Side-chain changes in a minibinder against a J domain-containing protein

The starting design is an 80-residue minibinder that rests its second helix and second strand against a J domain-containing protein from Pseudomonadota.

Target: MLLHYVVLKRNKEFLAVITNPNTQWELGHYYDQGYAFFMEAQAFSASAAIEVAKQNENSEIVKLQFELNALRQEHQKLQNEYSNLKFNNRFGYSFGANNLNPLEVLGFTVHPNQDELQKRHRQLVQKFHPDKDGNNFLMQIIQNAYEQLKERRS

Starting binder: QKKIVHYPLRFTKDNAKEALKEFRRLYKEAKDPEQKEGIKQALKLFKDLLKINPNISGEIRFPYEREDGEPPYESLRARQ

Computed backbone of the complex, before any changes:
Amino acid sequence: MLLHYVVLKRNKEFLAVITNPNTQWELGHYYDQGYAFFMEAQAFSASAAIEVAKQNENSEIVKLQFELNALRQEHQKLQNEYSNLKFNNRFGYSFGANNLNPLEVLGFTVHPNQDELQKRHRQLVQKFHPDKDGNNFLMQIIQNAYEQLKERRS
Amino acid sequence: QKKIVHYPLRFTKDNAKEALKEFRRLYKEAKDPEQKEGIKQALKLFKDLLKINPNISGEIRFPYEREDGEPPYESLRARQ
Repeated sequence: MLLHYVVLKRNKEFLAVITNPNTQWELGHYYDQGYAFFMEAQAFSASAAIEVAKQNENSEIVKLQFELNALRQEHQKLQNEYSNLKFNNRFGYSFGANNLNPLEVLGFTVHPNQDELQKRHRQLVQKFHPDKDGNNFLMQIIQNAYEQLKERRS
Repeated sequence: QKKIVHYPLRFTKDNAKEALKEFRRLYKEAKDPEQKEGIKQALKLFKDLLKINPNISGEIRFPYEREDGEPPYESLRARQ
């Protein structure tokens, strides 16, 4: 019986996972173990799917499938973020902070170099981490300020 | 019926204590539990920003439910 597989790769190892409605949960487990999506294959067995993957390792089809899967994941991430923003605006219980200077947010009086910026960012993340009764909005503000100052460096 | 507005609480290095008092007042006056929680989170955010930089300036906006016909809120700088 011809089955549909997702083939994953970790270093030189391949793993084939049968696709079904519960596959998303199973794939997350393997991604946490360091596997990455490699390709999809139809095959009569997991070992046959792995052999197809080995034969196509550098093929353009595999490269395009990888890029398509990455784009699908980014699209889902953006949809989730959009839904959360839309929900917060609908109910009006969100709040925001405006006109914050990224230097001031990170506690600088002069523009830092990259090493100073990275060190301060790590210190603030550790001090105000949400798991230690932190404020999720503060962490977003810190990260946004860090990205703004990092982007201004070339 | 009810309208959601956002109170802009503006602060500078010169009025941080008054801004903190205003957050505390708004928290005490809020009757809706979700609004009180939102103000509580805004207050915590402001306190944490002051810990990082006591001279920080900016604006924190938070939602407030207002009945039709209620007068507009007053900003911190408009209060005597």

On that helix, binder Leu45, Leu49 and Ile52 meet a hydrophobic target surface that includes Phe95, Phe128 and Leu138. The strand pairs with a target loop through backbone hydrogen bonds at Gly96 and Asn98. All structures and effects on binding here are computed, not measured. Each trial changes the parent, the best binder so far.

Is glutamine-to-methionine a risk to binding, with methionine in place of Gln41?

Prediction: No, it should enhance binding. This helix position gives up a backbone hydrogen bond to target Asn135 and packs against target Phe87 as well as Phe95. A flexible, nonpolar side chain probably suits these rings better than an amide. This variant becomes the parent.

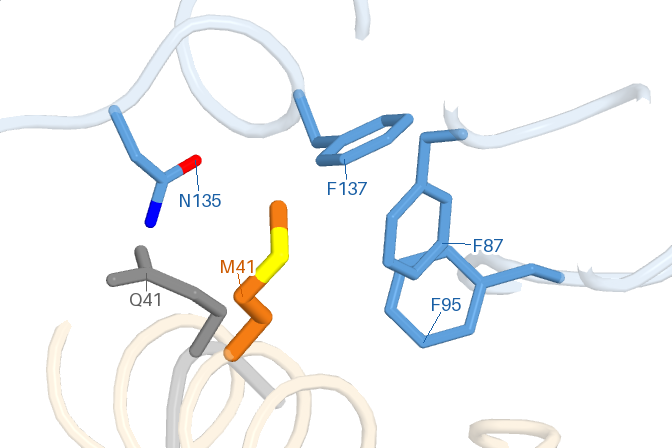
Methionine (orange) in place of Gln41 (gray), with target Phe87, Phe95, Asn135 and Phe137 in blue. Throughout, dashed lines are the polar contacts of just the one model drawn; the text counts only contacts that most of the models share.

Does the variant with tryptophan in place of Gln35 outperform the parent?

Prediction: No, it underperforms. The glutamine, on the second helix, only grazes target Phe91, while tryptophan packs against it. However, binder Ile60 loses contact with target Ala97, so the added bulk may unsettle the strand.

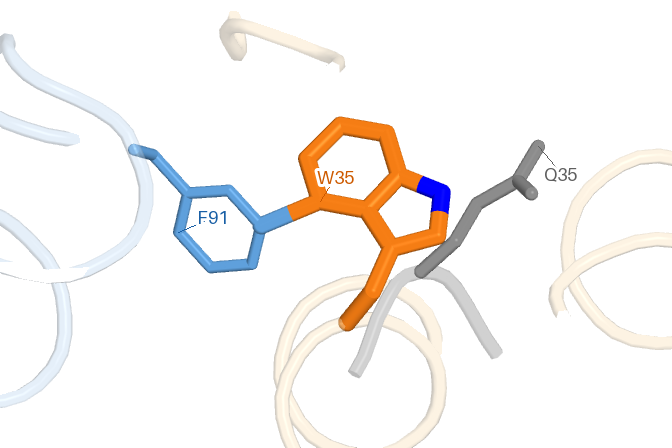
Tryptophan in place of Gln35, with target Phe91.

With aspartate in place of Glu59 and valine in place of Ile60, does the binder hold more tightly?

Prediction: No, binding is expected to be far weaker. Aspartate keeps the strand's hydrogen bonds to target Asn98 and Asn99 but stops packing against Asn98, and valine scarcely reaches target Ala97. Shortening either side chain could loosen the fit.

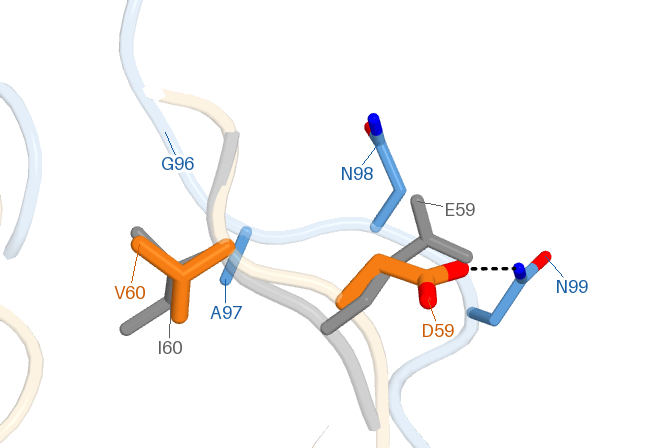
Aspartate and valine in place of Glu59 and Ile60, with target Gly96 through Asn99.

Does proline in place of Leu49 disrupt association with the target?

Prediction: Yes, severely. Leucine rests against target Leu138, whereas the variant cannot be placed reliably. Proline lacks a backbone amide hydrogen and probably distorts the second helix.

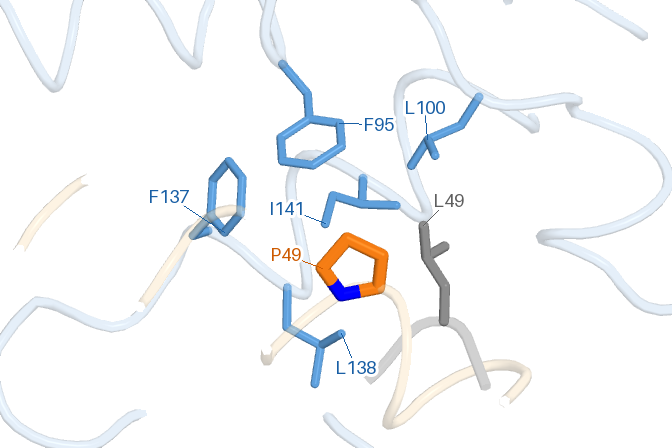
Proline in place of Leu49, with target Leu100, Leu138 and Ile141.

Do valine in place of His6 and histidine in place of Ile52 improve, impair or maintain binding?

Prediction: They likely impair it greatly, leaving no dependable pose. In the parent, His6 on the first strand hydrogen-bonds to target Phe91, and Ile52 nestles among target Leu106, Leu124, Phe128 and Ile142. A polar ring may fit that pocket poorly, though either change could be responsible.

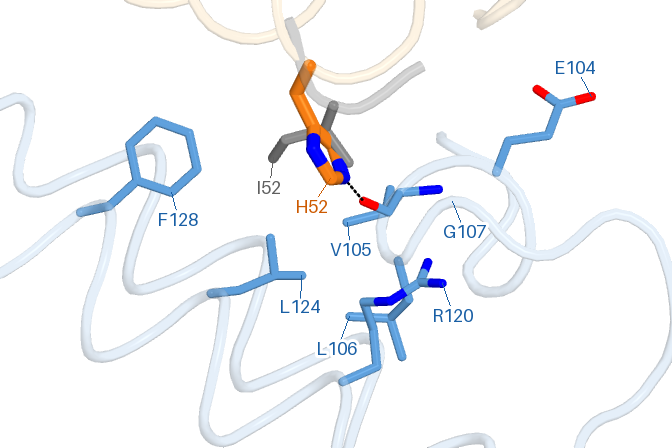
Histidine in place of Ile52, with target Leu106, Leu124 and Phe128.

Is binding at risk with valine in place of Ile4, aspartate in place of Glu34 and tyrosine in place of Asn53?

Prediction: Yes, it should worsen sharply. The original residues supply, respectively, packing against target Phe91, a salt bridge to target Arg90 and a hydrogen bond to the backbone of target Glu104. The variant's placement is too uncertain to show which change matters.

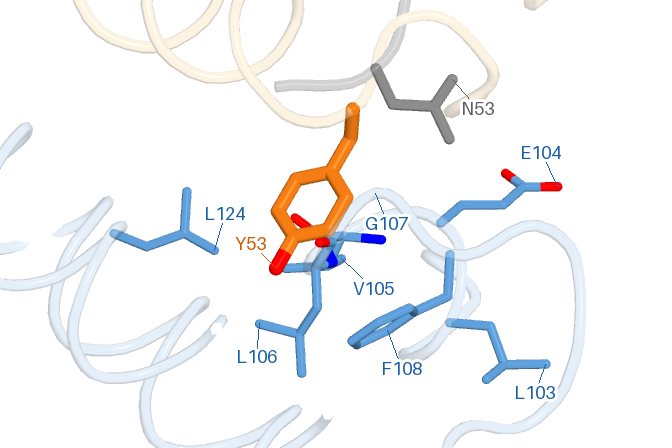
Tyrosine in place of Asn53, overlaid on the parent's pose, with target Glu104 and Val105.

Does a binder with tryptophan in place of Glu34, valine in place of Ile52 and tyrosine in place of Ile60 outperform the parent?

Prediction: No, it falls far short and finds no trustworthy pose. The changes remove the charge facing target Arg90, shrink the side chain beside target Leu124 and add bulk near target Ala97. Any could contribute.

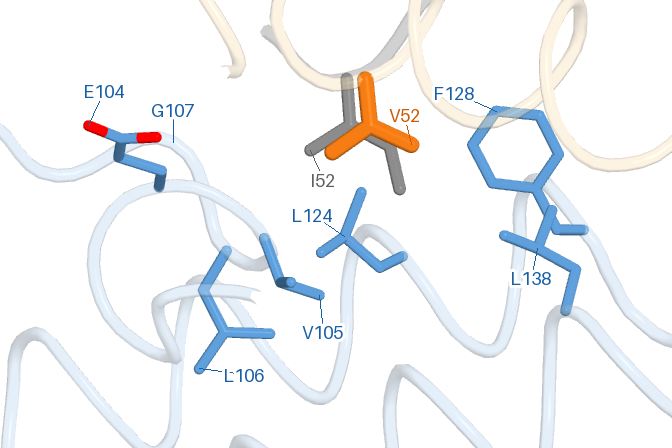
Valine in place of Ile52, with target Leu106, Leu124 and Phe128.

Do proline in place of His6 and arginine in place of Glu37 disrupt association?

Prediction: No, association should be promoted. Position 6 trades target Phe91 for Ser94, and arginine on the second helix brushes target Ser83 and Phe87, where glutamate has no lasting partner. Binder Asp32 takes over the salt bridge to target Arg90, while binder Leu45 and Phe62 gain packing against target Phe95. The benefit may lie in this resettling, and both changes are kept.

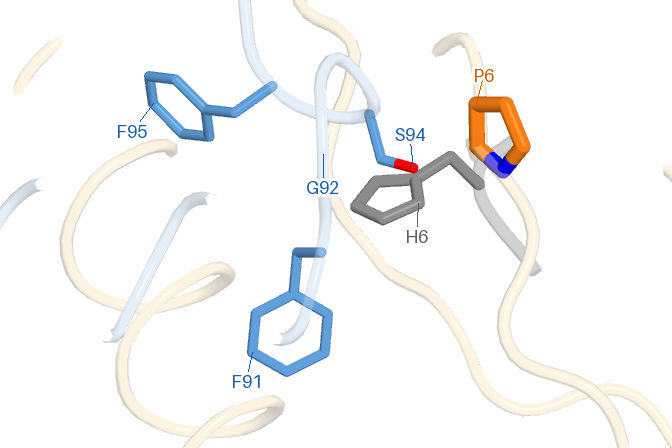
Proline in place of His6, with target Phe91, Ser94 and Phe95.

Do glycine in place of Ala42 and glutamine in place of Arg61 improve, impair or maintain binding?

Prediction: They likely maintain it. Glycine gives up most of alanine's contact with target Phe95. Glutamine keeps the strand's backbone pairing with target Gly96 and adds a hydrogen bond to target Asn98. These effects may cancel, and the parent stays.

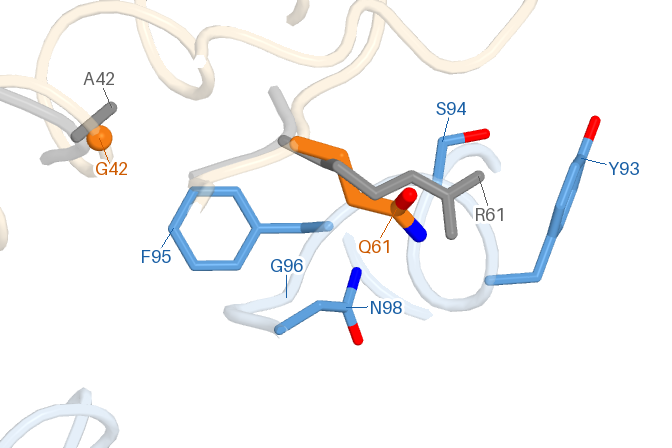
Glutamine and glycine in place of Arg61 and Ala42, with target Phe95, Gly96 and Asn98.

Is binding at risk with glycine in place of Ala42, glutamine in place of Arg61 and valine in place of Phe62?

Prediction: No, it should improve. Only valine distinguishes this trial from the previous one, so it earns the credit in this setting. Position 62 exchanges packing against target Phe95 and pairing with target Ser94 for a backbone hydrogen bond to target Tyr93, while position 61 loses its pairing. The smaller, strand-favoring residue may let the strand settle differently. All three changes carry forward.

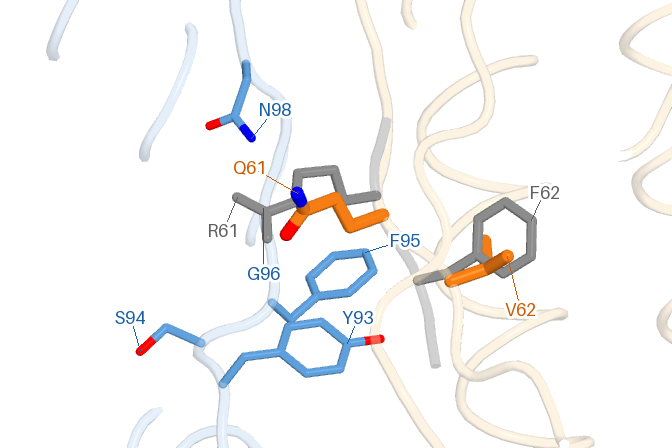
Glutamine and valine in place of Arg61 and Phe62, with target Tyr93, Ser94 and Phe95.

With threonine in place of Ile4, glycine in place of Asn55 and isoleucine in place of Pro63, is binding tighter?

Prediction: No, it is expected to be much weaker. Strand positions 4 and 63 both let go of target Phe91, and the binder shifts. Loop position 55 only skims target Glu104 either way, so the lost strand packing seems the likelier cause.

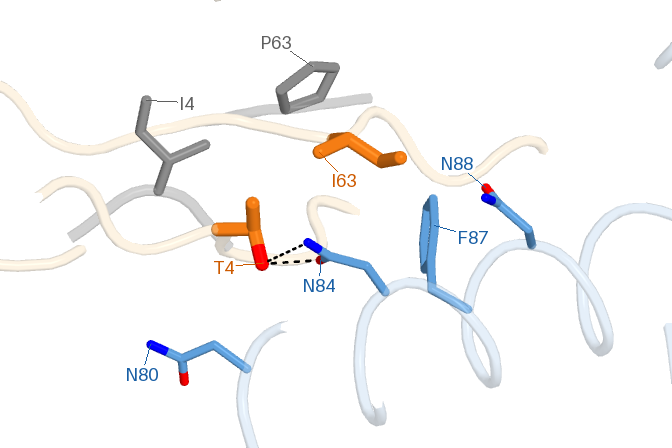
Isoleucine and threonine in place of Pro63 and Ile4, with target Asn84, Phe87 and Asn88 and the parent overlaid on the variant's pose.

Do tyrosine in place of Ile4, isoleucine in place of Leu45 and tryptophan in place of Glu59 disrupt association?

Prediction: Yes, badly. Position 4 leaves target Phe91, position 45 swaps target Leu138 and Ile141 for Phe137, and the backbone pairing of position 59 slips from target Asn98 to Asn99. The binder moves, suggesting that the new shapes together fit the original site poorly.

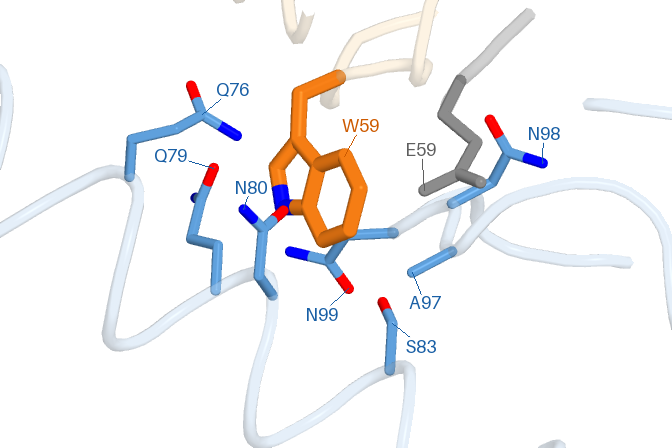
Tryptophan in place of Glu59, with target Ala97, Asn98 and Asn99 and the parent overlaid on the variant's pose.

Do valine in place of Gln35, tryptophan in place of Met41 and tyrosine in place of Leu45 improve, impair or maintain binding?

Prediction: They likely impair it greatly. Positions 35 and 41 keep their partners, but tyrosine leaves target Leu138 and reaches Gly96 and Leu100. Binder Asp48, Leu49 and Ile52 lose target Phe128, Leu138 and Leu106, respectively, so the larger rings may pry at the helix.

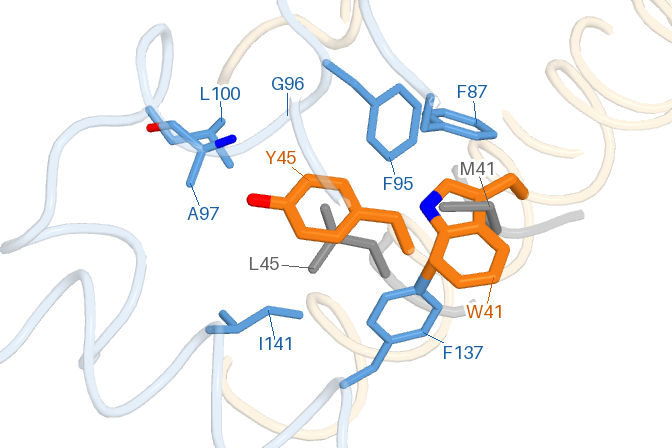
Tyrosine and tryptophan in place of Leu45 and Met41, with target Phe87, Phe95, Leu100 and Phe137.

Is binding at risk with histidine in place of Pro6?

Prediction: Yes, it should worsen sharply. Histidine regains its packing and hydrogen bond with target Phe91, but target Tyr93 loses both its proline contact and its bond to binder Val62. This lone reversal shows that proline matters in this parent, perhaps by positioning the tyrosine.

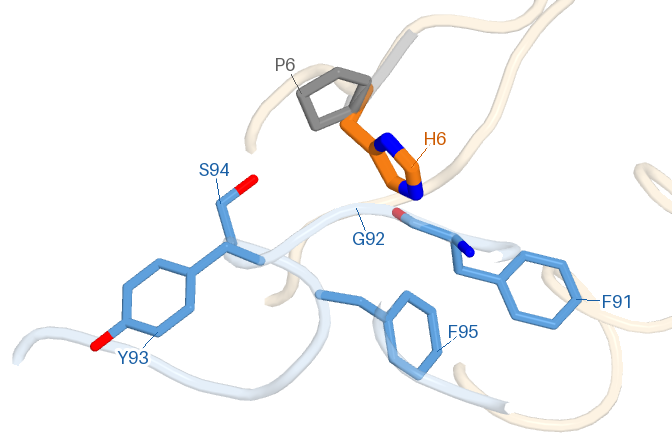
Histidine in place of Pro6, with target Phe91 and Tyr93.

Does the variant with leucine in place of Met41 outperform the parent?

Prediction: No, they perform alike. Both side chains lie against target Phe87, Phe95 and Phe137, suggesting that a medium-sized nonpolar residue is enough. Methionine stays.

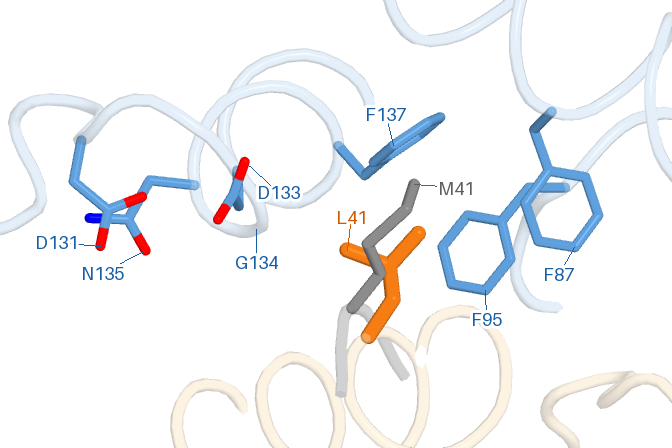
Leucine in place of Met41, with target Phe87, Phe95 and Phe137.

With arginine in place of Met41 and valine in place of Gln61, is binding tighter?

Prediction: No, it should be weaker. Of the three target rings, arginine keeps only Phe137, probably because its charge suits the cluster poorly. Valine restores pairing with target Gly96, but binder Val62 loses its bond to target Tyr93, so the blame may be shared.

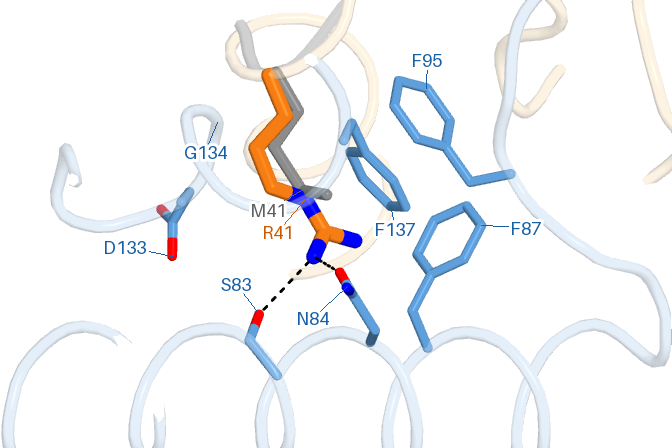
Arginine in place of Met41, with target Phe87, Phe95 and Phe137.

Does glutamate in place of Lys51 disrupt association?

Prediction: No, association appears unaffected. This helix position still leans on target Phe128 and adds a salt bridge to target Lys127, whose benefit may be offset by the cost of shedding water. The change is not kept.

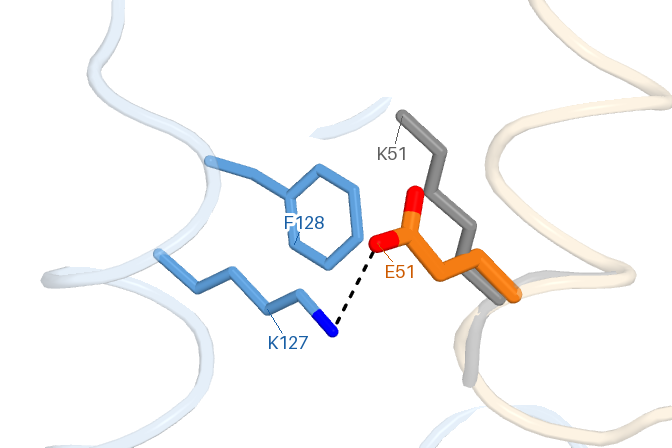
Glutamate in place of Lys51, with target Lys127 and Phe128.

The best design overall carries Pro6, Arg37, Met41, Gly42, Gln61 and Val62. It is predicted to bind far better than the start, with a confidently modelled interface.

Final binder: QKKIVPYPLRFTKDNAKEALKEFRRLYKEAKDPEQKRGIKMGLKLFKDLLKINPNISGEIQVPYEREDGEPPYESLRARQ

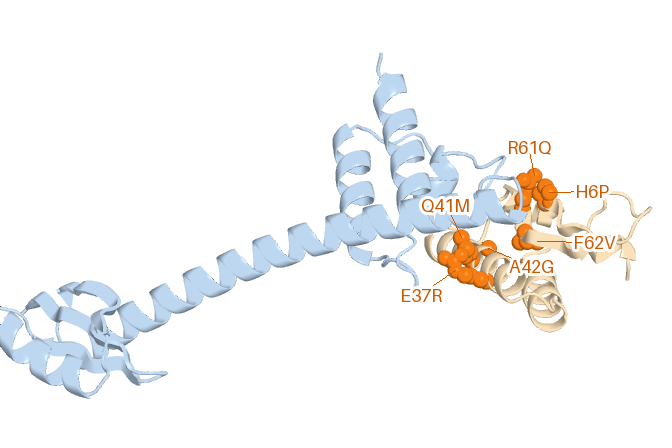
The final complex, with the target pale blue, the binder pale orange and side chains that differ from the start as orange spheres.

The predictions favor an intact helix with medium-sized nonpolar side chains: methionine or leucine at binder position 41 for target Phe87, Phe95 and Phe137, leucines at 45 and 49 around target Leu138, and isoleucine at 52 beside target Leu124 and Phe128. Binder position 51 accepts either lysine or glutamate.

On the strands, they favor binder Pro6 and Val62 at target Tyr93. Combined changes also suggest keeping binder Ile4 and Pro63 against target Phe91, and binder Glu59 and Ile60 along target Asn98 and Ala97. The predictions argue against proline at binder position 49, histidine at 6 and tryptophan at 35. Less certainly, since other changes accompany them, they disfavor arginine at 41, large rings at 41 and 45, and smaller or polar residues at 52.